Side-chain swaps in an antibody against a phosphopantetheine binding protein

The target was a phosphopantetheine binding protein from Actinomycetes: MWDEQFEELLRRYLPFLSPEDPIEGDTRLRDFGLDSLGMVELLAQLEAAYDVRFVDDALTLETFETPDVLWKTLQSFK

The starting antibody Fv, numbered sequentially along each chain, was: VH: QVQLVQSGAEVKKPGASVKVSCKAFGYTFTTYLIHWVRQAPGQGLEWVGWIYPGYNLKRYAQKFQGRVTMTRDTSISTAYMELSRLRSDDTAVYYCARLQKGPHAALDSWGQGTMVTVSS VL: DIQMTQSPSSVSASVGDRVTIACQASQYIDDKLNWYQQRPGKAPQLLIYAADTLHSGVPSRFSGSGSGTDFTLTINSLQPEDFATYYCQQGYNDIATFGGGTKLEIK

Every structure and every effect on binding described here came from computation, not from an experiment.

The first step was heavy Tyr55→Trp + light Asp94→Gln. Heavy Tyr55 lay against target Leu43, Glu47, Phe54 and Leu59 and hydrogen-bonded to Glu47, while light Asp94 touched target Asp35 and hydrogen-bonded to the side chain and backbone of target Ser36. Predicted binding was reduced, so the starting sequence remained the working design. The variant could not be placed reliably on the target. Tryptophan may have been a poor substitute for a ring tipped with a hydroxyl, but the light-chain swap could also have been responsible.

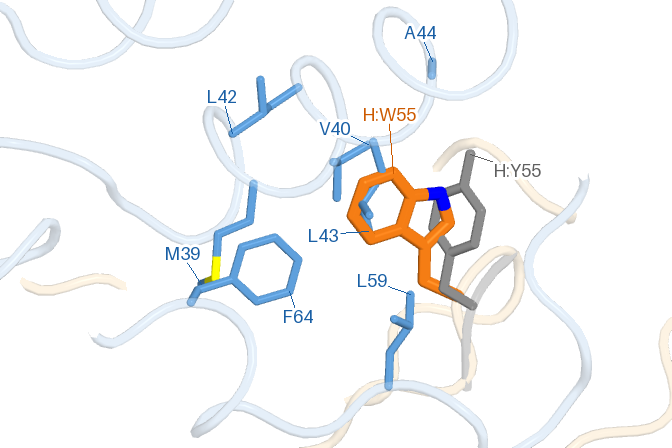
Heavy Tyr55→Trp is laid onto the earlier design's pose near target Val40, Leu43, Leu59 and Phe64, with the old side chain gray, the new one orange and target residues blue. In every panel, a dashed line is a polar contact in that particular model; the text follows the consensus of the predictions, so the two can differ.

Next came heavy Asn56→Arg + heavy Leu99→His. The asparagine formed a hydrogen bond with target Asp57, and the leucine rested on target Leu37. The pair was computed to be unfavorable and was dropped. No dependable model of the complex emerged, though a polar histidine plausibly made a poorer partner for target Leu37 than another leucine did.

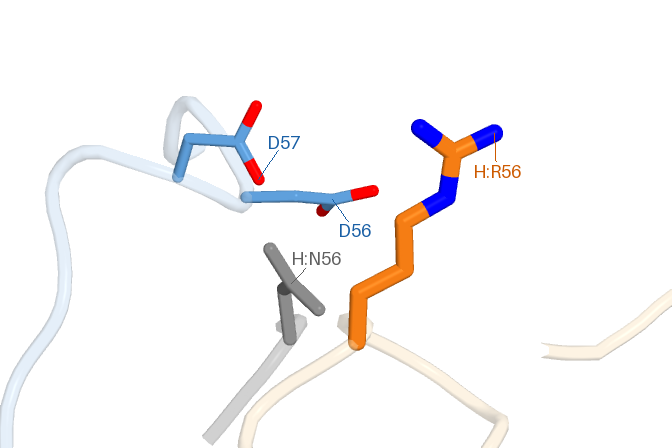
Heavy Asn56→Arg is shown beside target Asp56 and Asp57.

The third step tried heavy Asn56→Lys alone, again replacing the hydrogen-bond partner of target Asp57. This reduced predicted binding, and the binding geometry was left uncertain. A positive charge might have seemed a natural match for target Asp56 and Asp57, but the result suggested that a long, charged side chain fitted this part of CDR-H2 poorly.

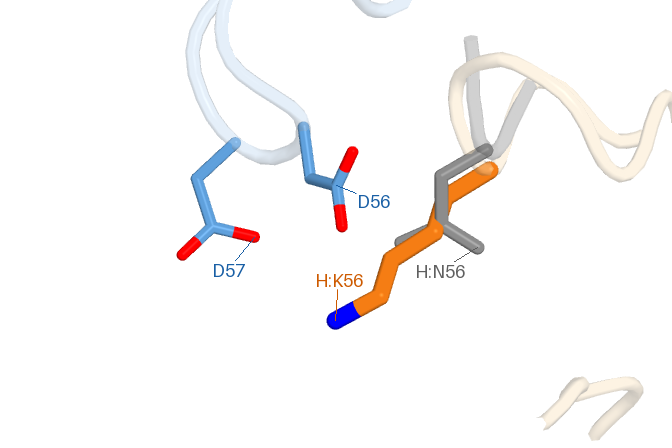
Heavy Asn56→Lys is shown with target Asp56 and Asp57.

Heavy Tyr52→Glu + heavy Tyr55→Arg changed two rings in CDR-H2. The first sat on target Val40, and the second on the patch around target Leu43, Glu47 and Phe54. The combination was computed to be unfavorable. Its contacts could not be assigned with confidence, but two charged side chains probably covered this largely nonpolar surface less well, whatever attraction arginine had for target Glu47.

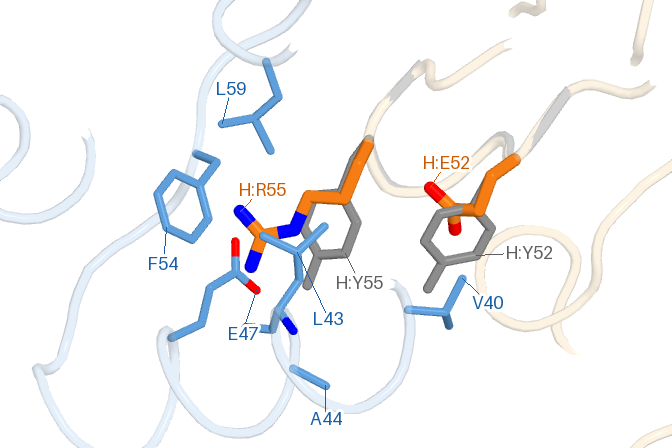
Heavy Tyr52→Glu + heavy Tyr55→Arg is laid onto the earlier design's pose among target Val40, Leu43, Glu47, Phe54 and Leu59.

The fifth step, heavy Gln100→Arg + heavy Leu107→Phe, altered two CDR-H3 residues that had no consistent contact with the target. Predicted binding improved, and both swaps entered the working design. Heavy Arg100 only grazed target Leu37, and heavy Phe107 found no regular partner. Elsewhere, heavy Leu33 settled against target Ser36 and Leu37 and heavy Trp50 reached target Leu61, while light Asp94 lost its hydrogen bonds to target Ser36. The new residues' own contacts did not explain the gain, which may have come from a shift in how the loops sat.

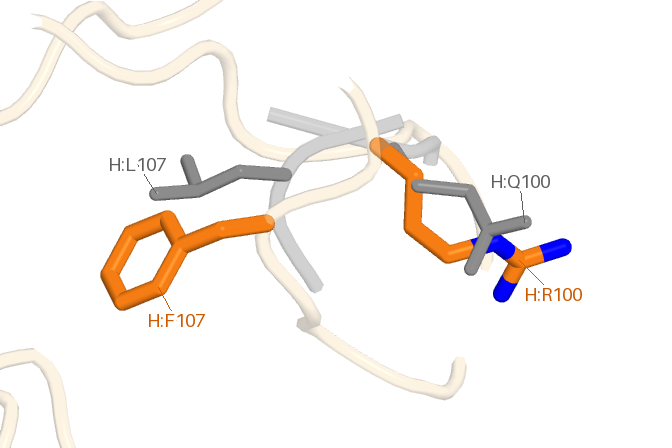
Heavy Gln100→Arg + heavy Leu107→Phe is shown with no target residue close enough to be drawn.

On that background came heavy Leu33→Asp + light Tyr92→Leu. Heavy Leu33 now touched target Ser36 and Leu37, and light Tyr92 leaned on target Phe16. Predicted binding was greatly reduced, and neither swap was kept. The model gave no trustworthy arrangement of the complex. Burying a carboxylate beside target Leu37 would be expected to cost energy, although the loss of the light-chain ring may also have mattered.

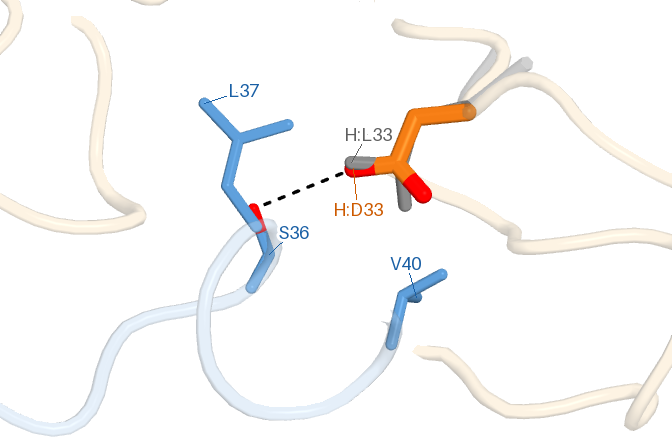
Heavy Leu33→Asp is shown with target Ser36, Leu37 and Val40.

The seventh step was heavy Asn56→Gly + heavy Arg59→His. The asparagine touched and hydrogen-bonded to target Asp57, while the arginine lay on target Leu61, close to the like charge of target Arg30. The pair was computed to be favorable and was carried forward. Heavy His59 kept the contact with target Leu61, heavy Gly56 only brushed target Asp57, and light Asp94 regained its hydrogen bond to the backbone of target Ser36. A mostly neutral histidine probably eased the repulsion, and glycine may have let the loop turn more comfortably, but the two effects were not separated.

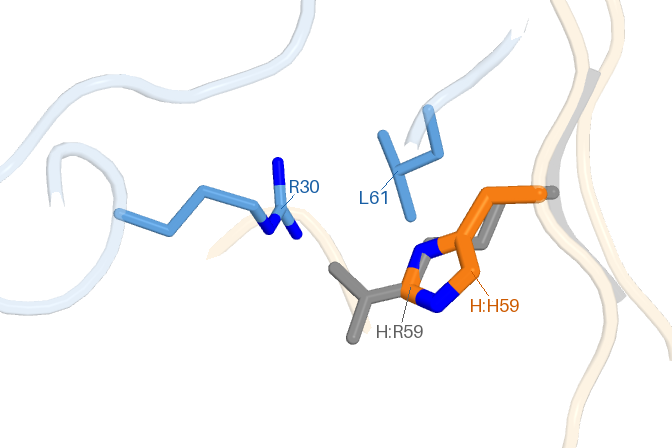
Heavy Arg59→His is shown with target Arg30 and Leu61.

Heavy Trp50→Leu followed as a single swap, at a position where the indole ring lay against target Ser36 and Met39. It was computed to be strongly unfavorable, so tryptophan stayed. The variant had no well-defined placement on the target. Since leucine is also hydrophobic, the likely lesson was that this position needed the size and flat shape of the ring.

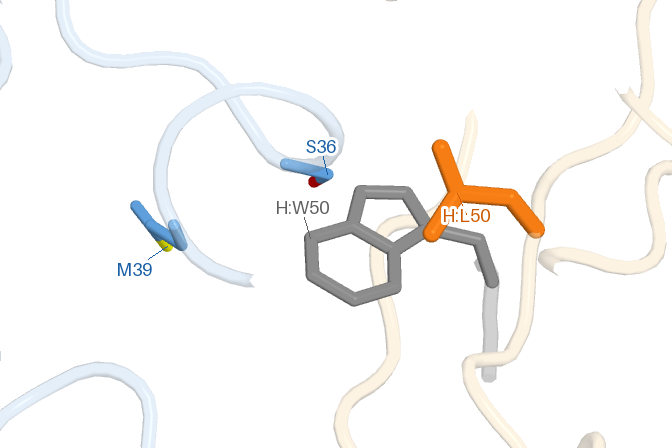
Heavy Trp50→Leu is shown beside target Ser36 and Met39.

The ninth step combined heavy Tyr52→Gln + light Tyr92→Leu. The heavy tyrosine covered target Val40, whereas the light one by now only skimmed target Phe16. A large reduction in predicted binding followed. Heavy Gln52 still reached target Val40, but light Leu92 had no lasting contact. Heavy Leu33 lost target Leu37, heavy Trp50 lost target Met39, and light Asp94 gave up a salt bridge with target Arg30 while gaining a hydrogen bond to target Ser36. One or both rings may have helped hold the surrounding interface in place.

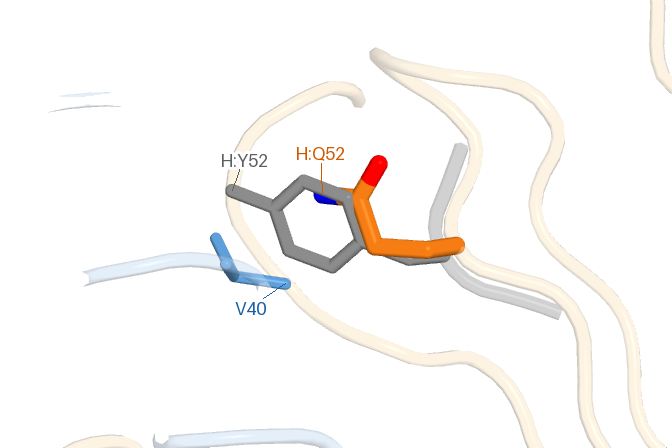
Heavy Tyr52→Gln is shown next to target Val40.

Heavy Gly56→Asn + heavy Ala106→Pro put back an original residue and changed CDR-H3. The glycine had been in marginal contact with target Asp57, and the alanine had no stable partner on the target. Predicted binding was sharply reduced. Heavy Asn56 recovered its hydrogen bond to target Asp57, while light Asp94 lost its bond to the backbone of target Ser36. Proline may have distorted its loop, or the flexibility of glycine may have been missed; either way, the restored hydrogen bond did not compensate.

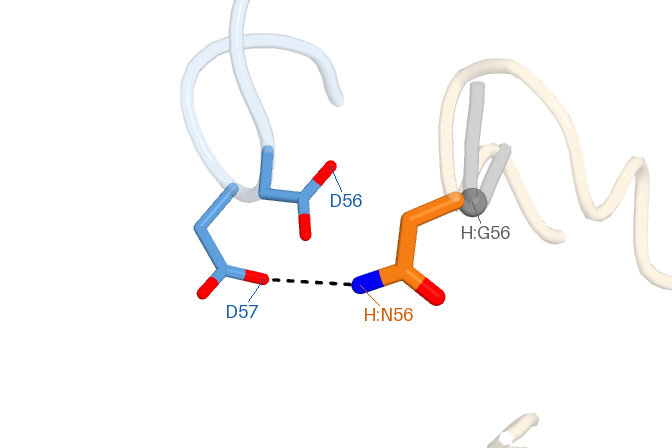
Heavy Gly56→Asn is shown with target Asp56 and Asp57.

The eleventh step was heavy Tyr52→Met + heavy Tyr55→Ile. Heavy Tyr52 rested on target Val40, and heavy Tyr55 met target Leu43, Glu47 and Phe54, with its hydrogen bond to Glu47. The swaps were computed to be highly unfavorable, and the bound arrangement could not be resolved. Nonpolar character alone was apparently not enough here, perhaps because neither replacement offered a flat ring and isoleucine had no side-chain donor for the glutamate.

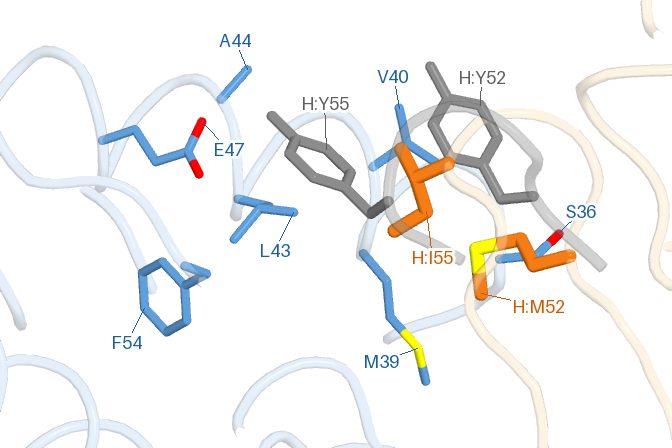
Heavy Tyr52→Met + heavy Tyr55→Ile is shown among target residues including Val40, Leu43, Glu47 and Phe54.

Then came heavy Leu33→Asn + heavy Gly102→Pro. The leucine contacted target Ser36 and Leu37, and the glycine came just within reach of that same Leu37. Predicted binding was much reduced. Heavy Asn33 made a hydrogen bond to target Ser36 and heavy Pro102 pressed against target Leu37, but heavy Trp50 lost target Met39 and light Asp94 lost target Asp35. Trading nonpolar packing for a hydrogen bond may have been a poor exchange, and proline could also have strained CDR-H3.

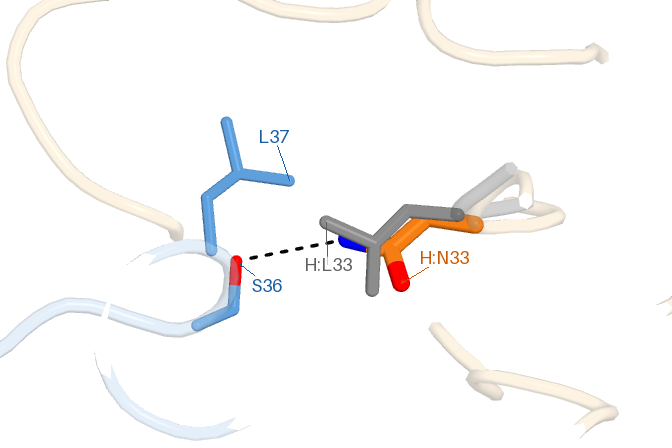
Heavy Leu33→Asn is shown with target Ser36 and Leu37.

The thirteenth step paired heavy Tyr55→Val + light Tyr92→Lys. The heavy ring spanned target Leu43, Glu47 and Phe54, and the light ring lightly touched target Phe16. This variant was computed to be strongly unfavorable. Heavy Val55 reached only target Leu59, leaving the tyrosine's patch and hydrogen bond behind. Light Lys92 still grazed target Phe16, while light Asp94 lost its contact with target Asp35 and its bond to the backbone of target Ser36. Valine was probably too short for the site, though the lysine may have shared the blame.

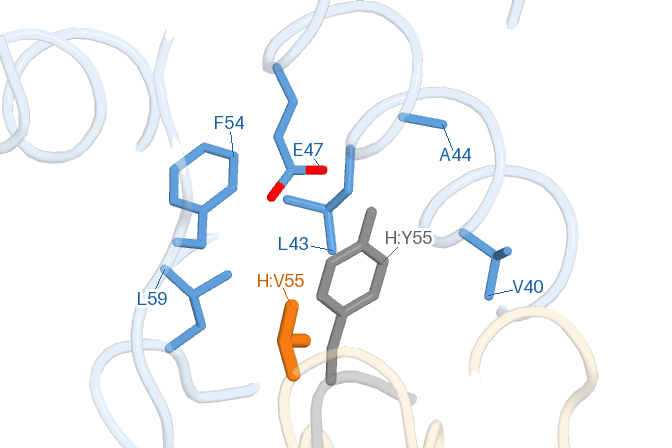
Heavy Tyr55→Val is shown among target Val40, Leu43, Glu47, Phe54 and Leu59.

Heavy Tyr52→His + heavy His59→Arg replaced residues that lay on target Val40 and Leu61, respectively. Predicted binding was reduced, and the working design stayed as it was. Both new residues kept those partners, and heavy Tyr55 gained target Val40. However, heavy Leu33 slipped off target Leu37, and heavy Trp50 and Leu57 both lost target Met39. Returning a positive charge to the neighborhood of target Arg30 was one plausible cost, and the smaller, more polar ring at heavy position 52 was another.

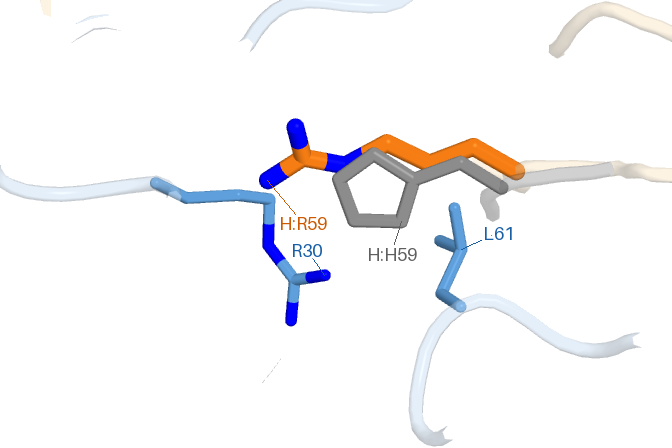
Heavy His59→Arg is shown with target Arg30 and Leu61.

The fifteenth step was heavy His59→Leu + light Tyr92→Thr. The histidine sat against target Leu61, and the tyrosine made its glancing contact with target Phe16. Together the swaps greatly reduced predicted binding. Heavy Leu59 still touched target Leu61, light Thr92 had no persistent contact, and heavy Trp50 and Leu57 again parted from target Met39. These modest contact changes did not readily explain so large a drop, and either swap could have caused it.

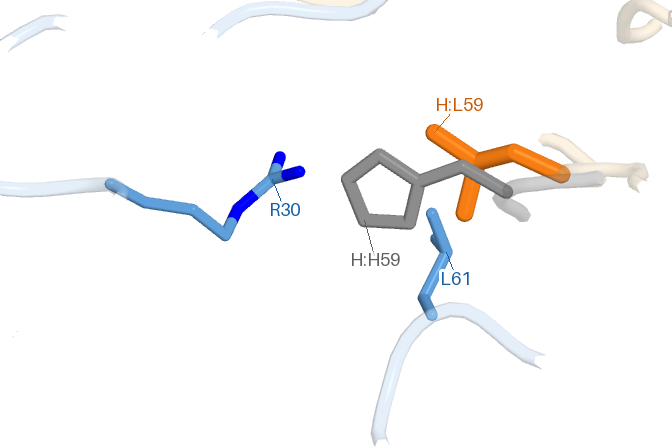
Heavy His59→Leu is shown beside target Arg30 and Leu61.

Heavy Leu33→Phe was tried alone, changing the CDR-H1 residue that rested on target Ser36 and Leu37. Predicted binding improved, and the swap joined the working design. The phenylalanine kept both contacts and extended to target Val40, which heavy Tyr55 now touched as well. Heavy Trp50 lost target Met39, and heavy Arg72 lost a salt bridge with target Asp56. The larger nonpolar ring probably filled the space against the target helix more completely, outweighing those losses.

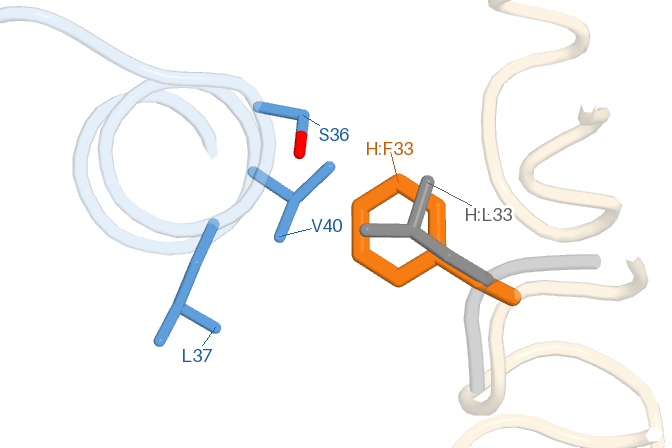
Heavy Leu33→Phe is shown with target Ser36, Leu37 and Val40.

The best design overall carried Leu33→Phe + Asn56→Gly + Arg59→His + Gln100→Arg + Leu107→Phe, all in the heavy chain. Its predicted binding was greatly improved over the start, and its interface was modelled with confidence.

Its sequence was: VH: QVQLVQSGAEVKKPGASVKVSCKAFGYTFTTYFIHWVRQAPGQGLEWVGWIYPGYGLKHYAQKFQGRVTMTRDTSISTAYMELSRLRSDDTAVYYCARLRKGPHAAFDSWGQGTMVTVSS VL: DIQMTQSPSSVSASVGDRVTIACQASQYIDDKLNWYQQRPGKAPQLLIYAADTLHSGVPSRFSGSGSGTDFTLTINSLQPEDFATYYCQQGYNDIATFGGGTKLEIK

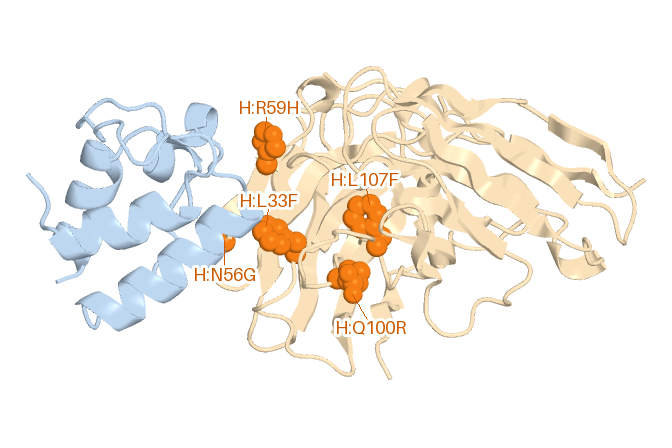
The whole final complex is shown with the target pale blue, the binder pale orange and the side chains that differ from the start as orange spheres.

The predictions favored a binder that covered the target's helical surface around Ser36, Leu37, Val40 and Leu43 with aromatic side chains. Single swaps gave the clearest evidence, with phenylalanine preferred to leucine at heavy position 33 and tryptophan strongly preferred to leucine at heavy position 50. Paired swaps also argued for keeping heavy Tyr52 on target Val40, and heavy Tyr55 where it could both cover target Leu43 and Phe54 and hydrogen-bond to target Glu47.

Around that core, the favored design placed nonpolar heavy Leu57 on target Leu59, Thr60 and Phe64, and heavy His59 on target Leu61. Light Asp94 supplied hydrogen bonds to target Ser36, and heavy Arg72 in the framework formed a salt bridge with target Asp57. Heavy Gly56 with His59, and heavy Arg100 with Phe107, were supported only as pairs. Light Tyr92 looked worth keeping despite its slight contact, since every variant lacking it had much weaker predicted binding, though always alongside another swap.

The predictions disfavored long positive side chains at heavy position 56, even with target aspartates nearby. With the caution due to paired swaps, they also weighed against small polar or acidic residues at heavy position 33, arginine near target Arg30, proline at heavy positions 102 and 106, and charged, polar or aliphatic replacements for the CDR-H2 tyrosines.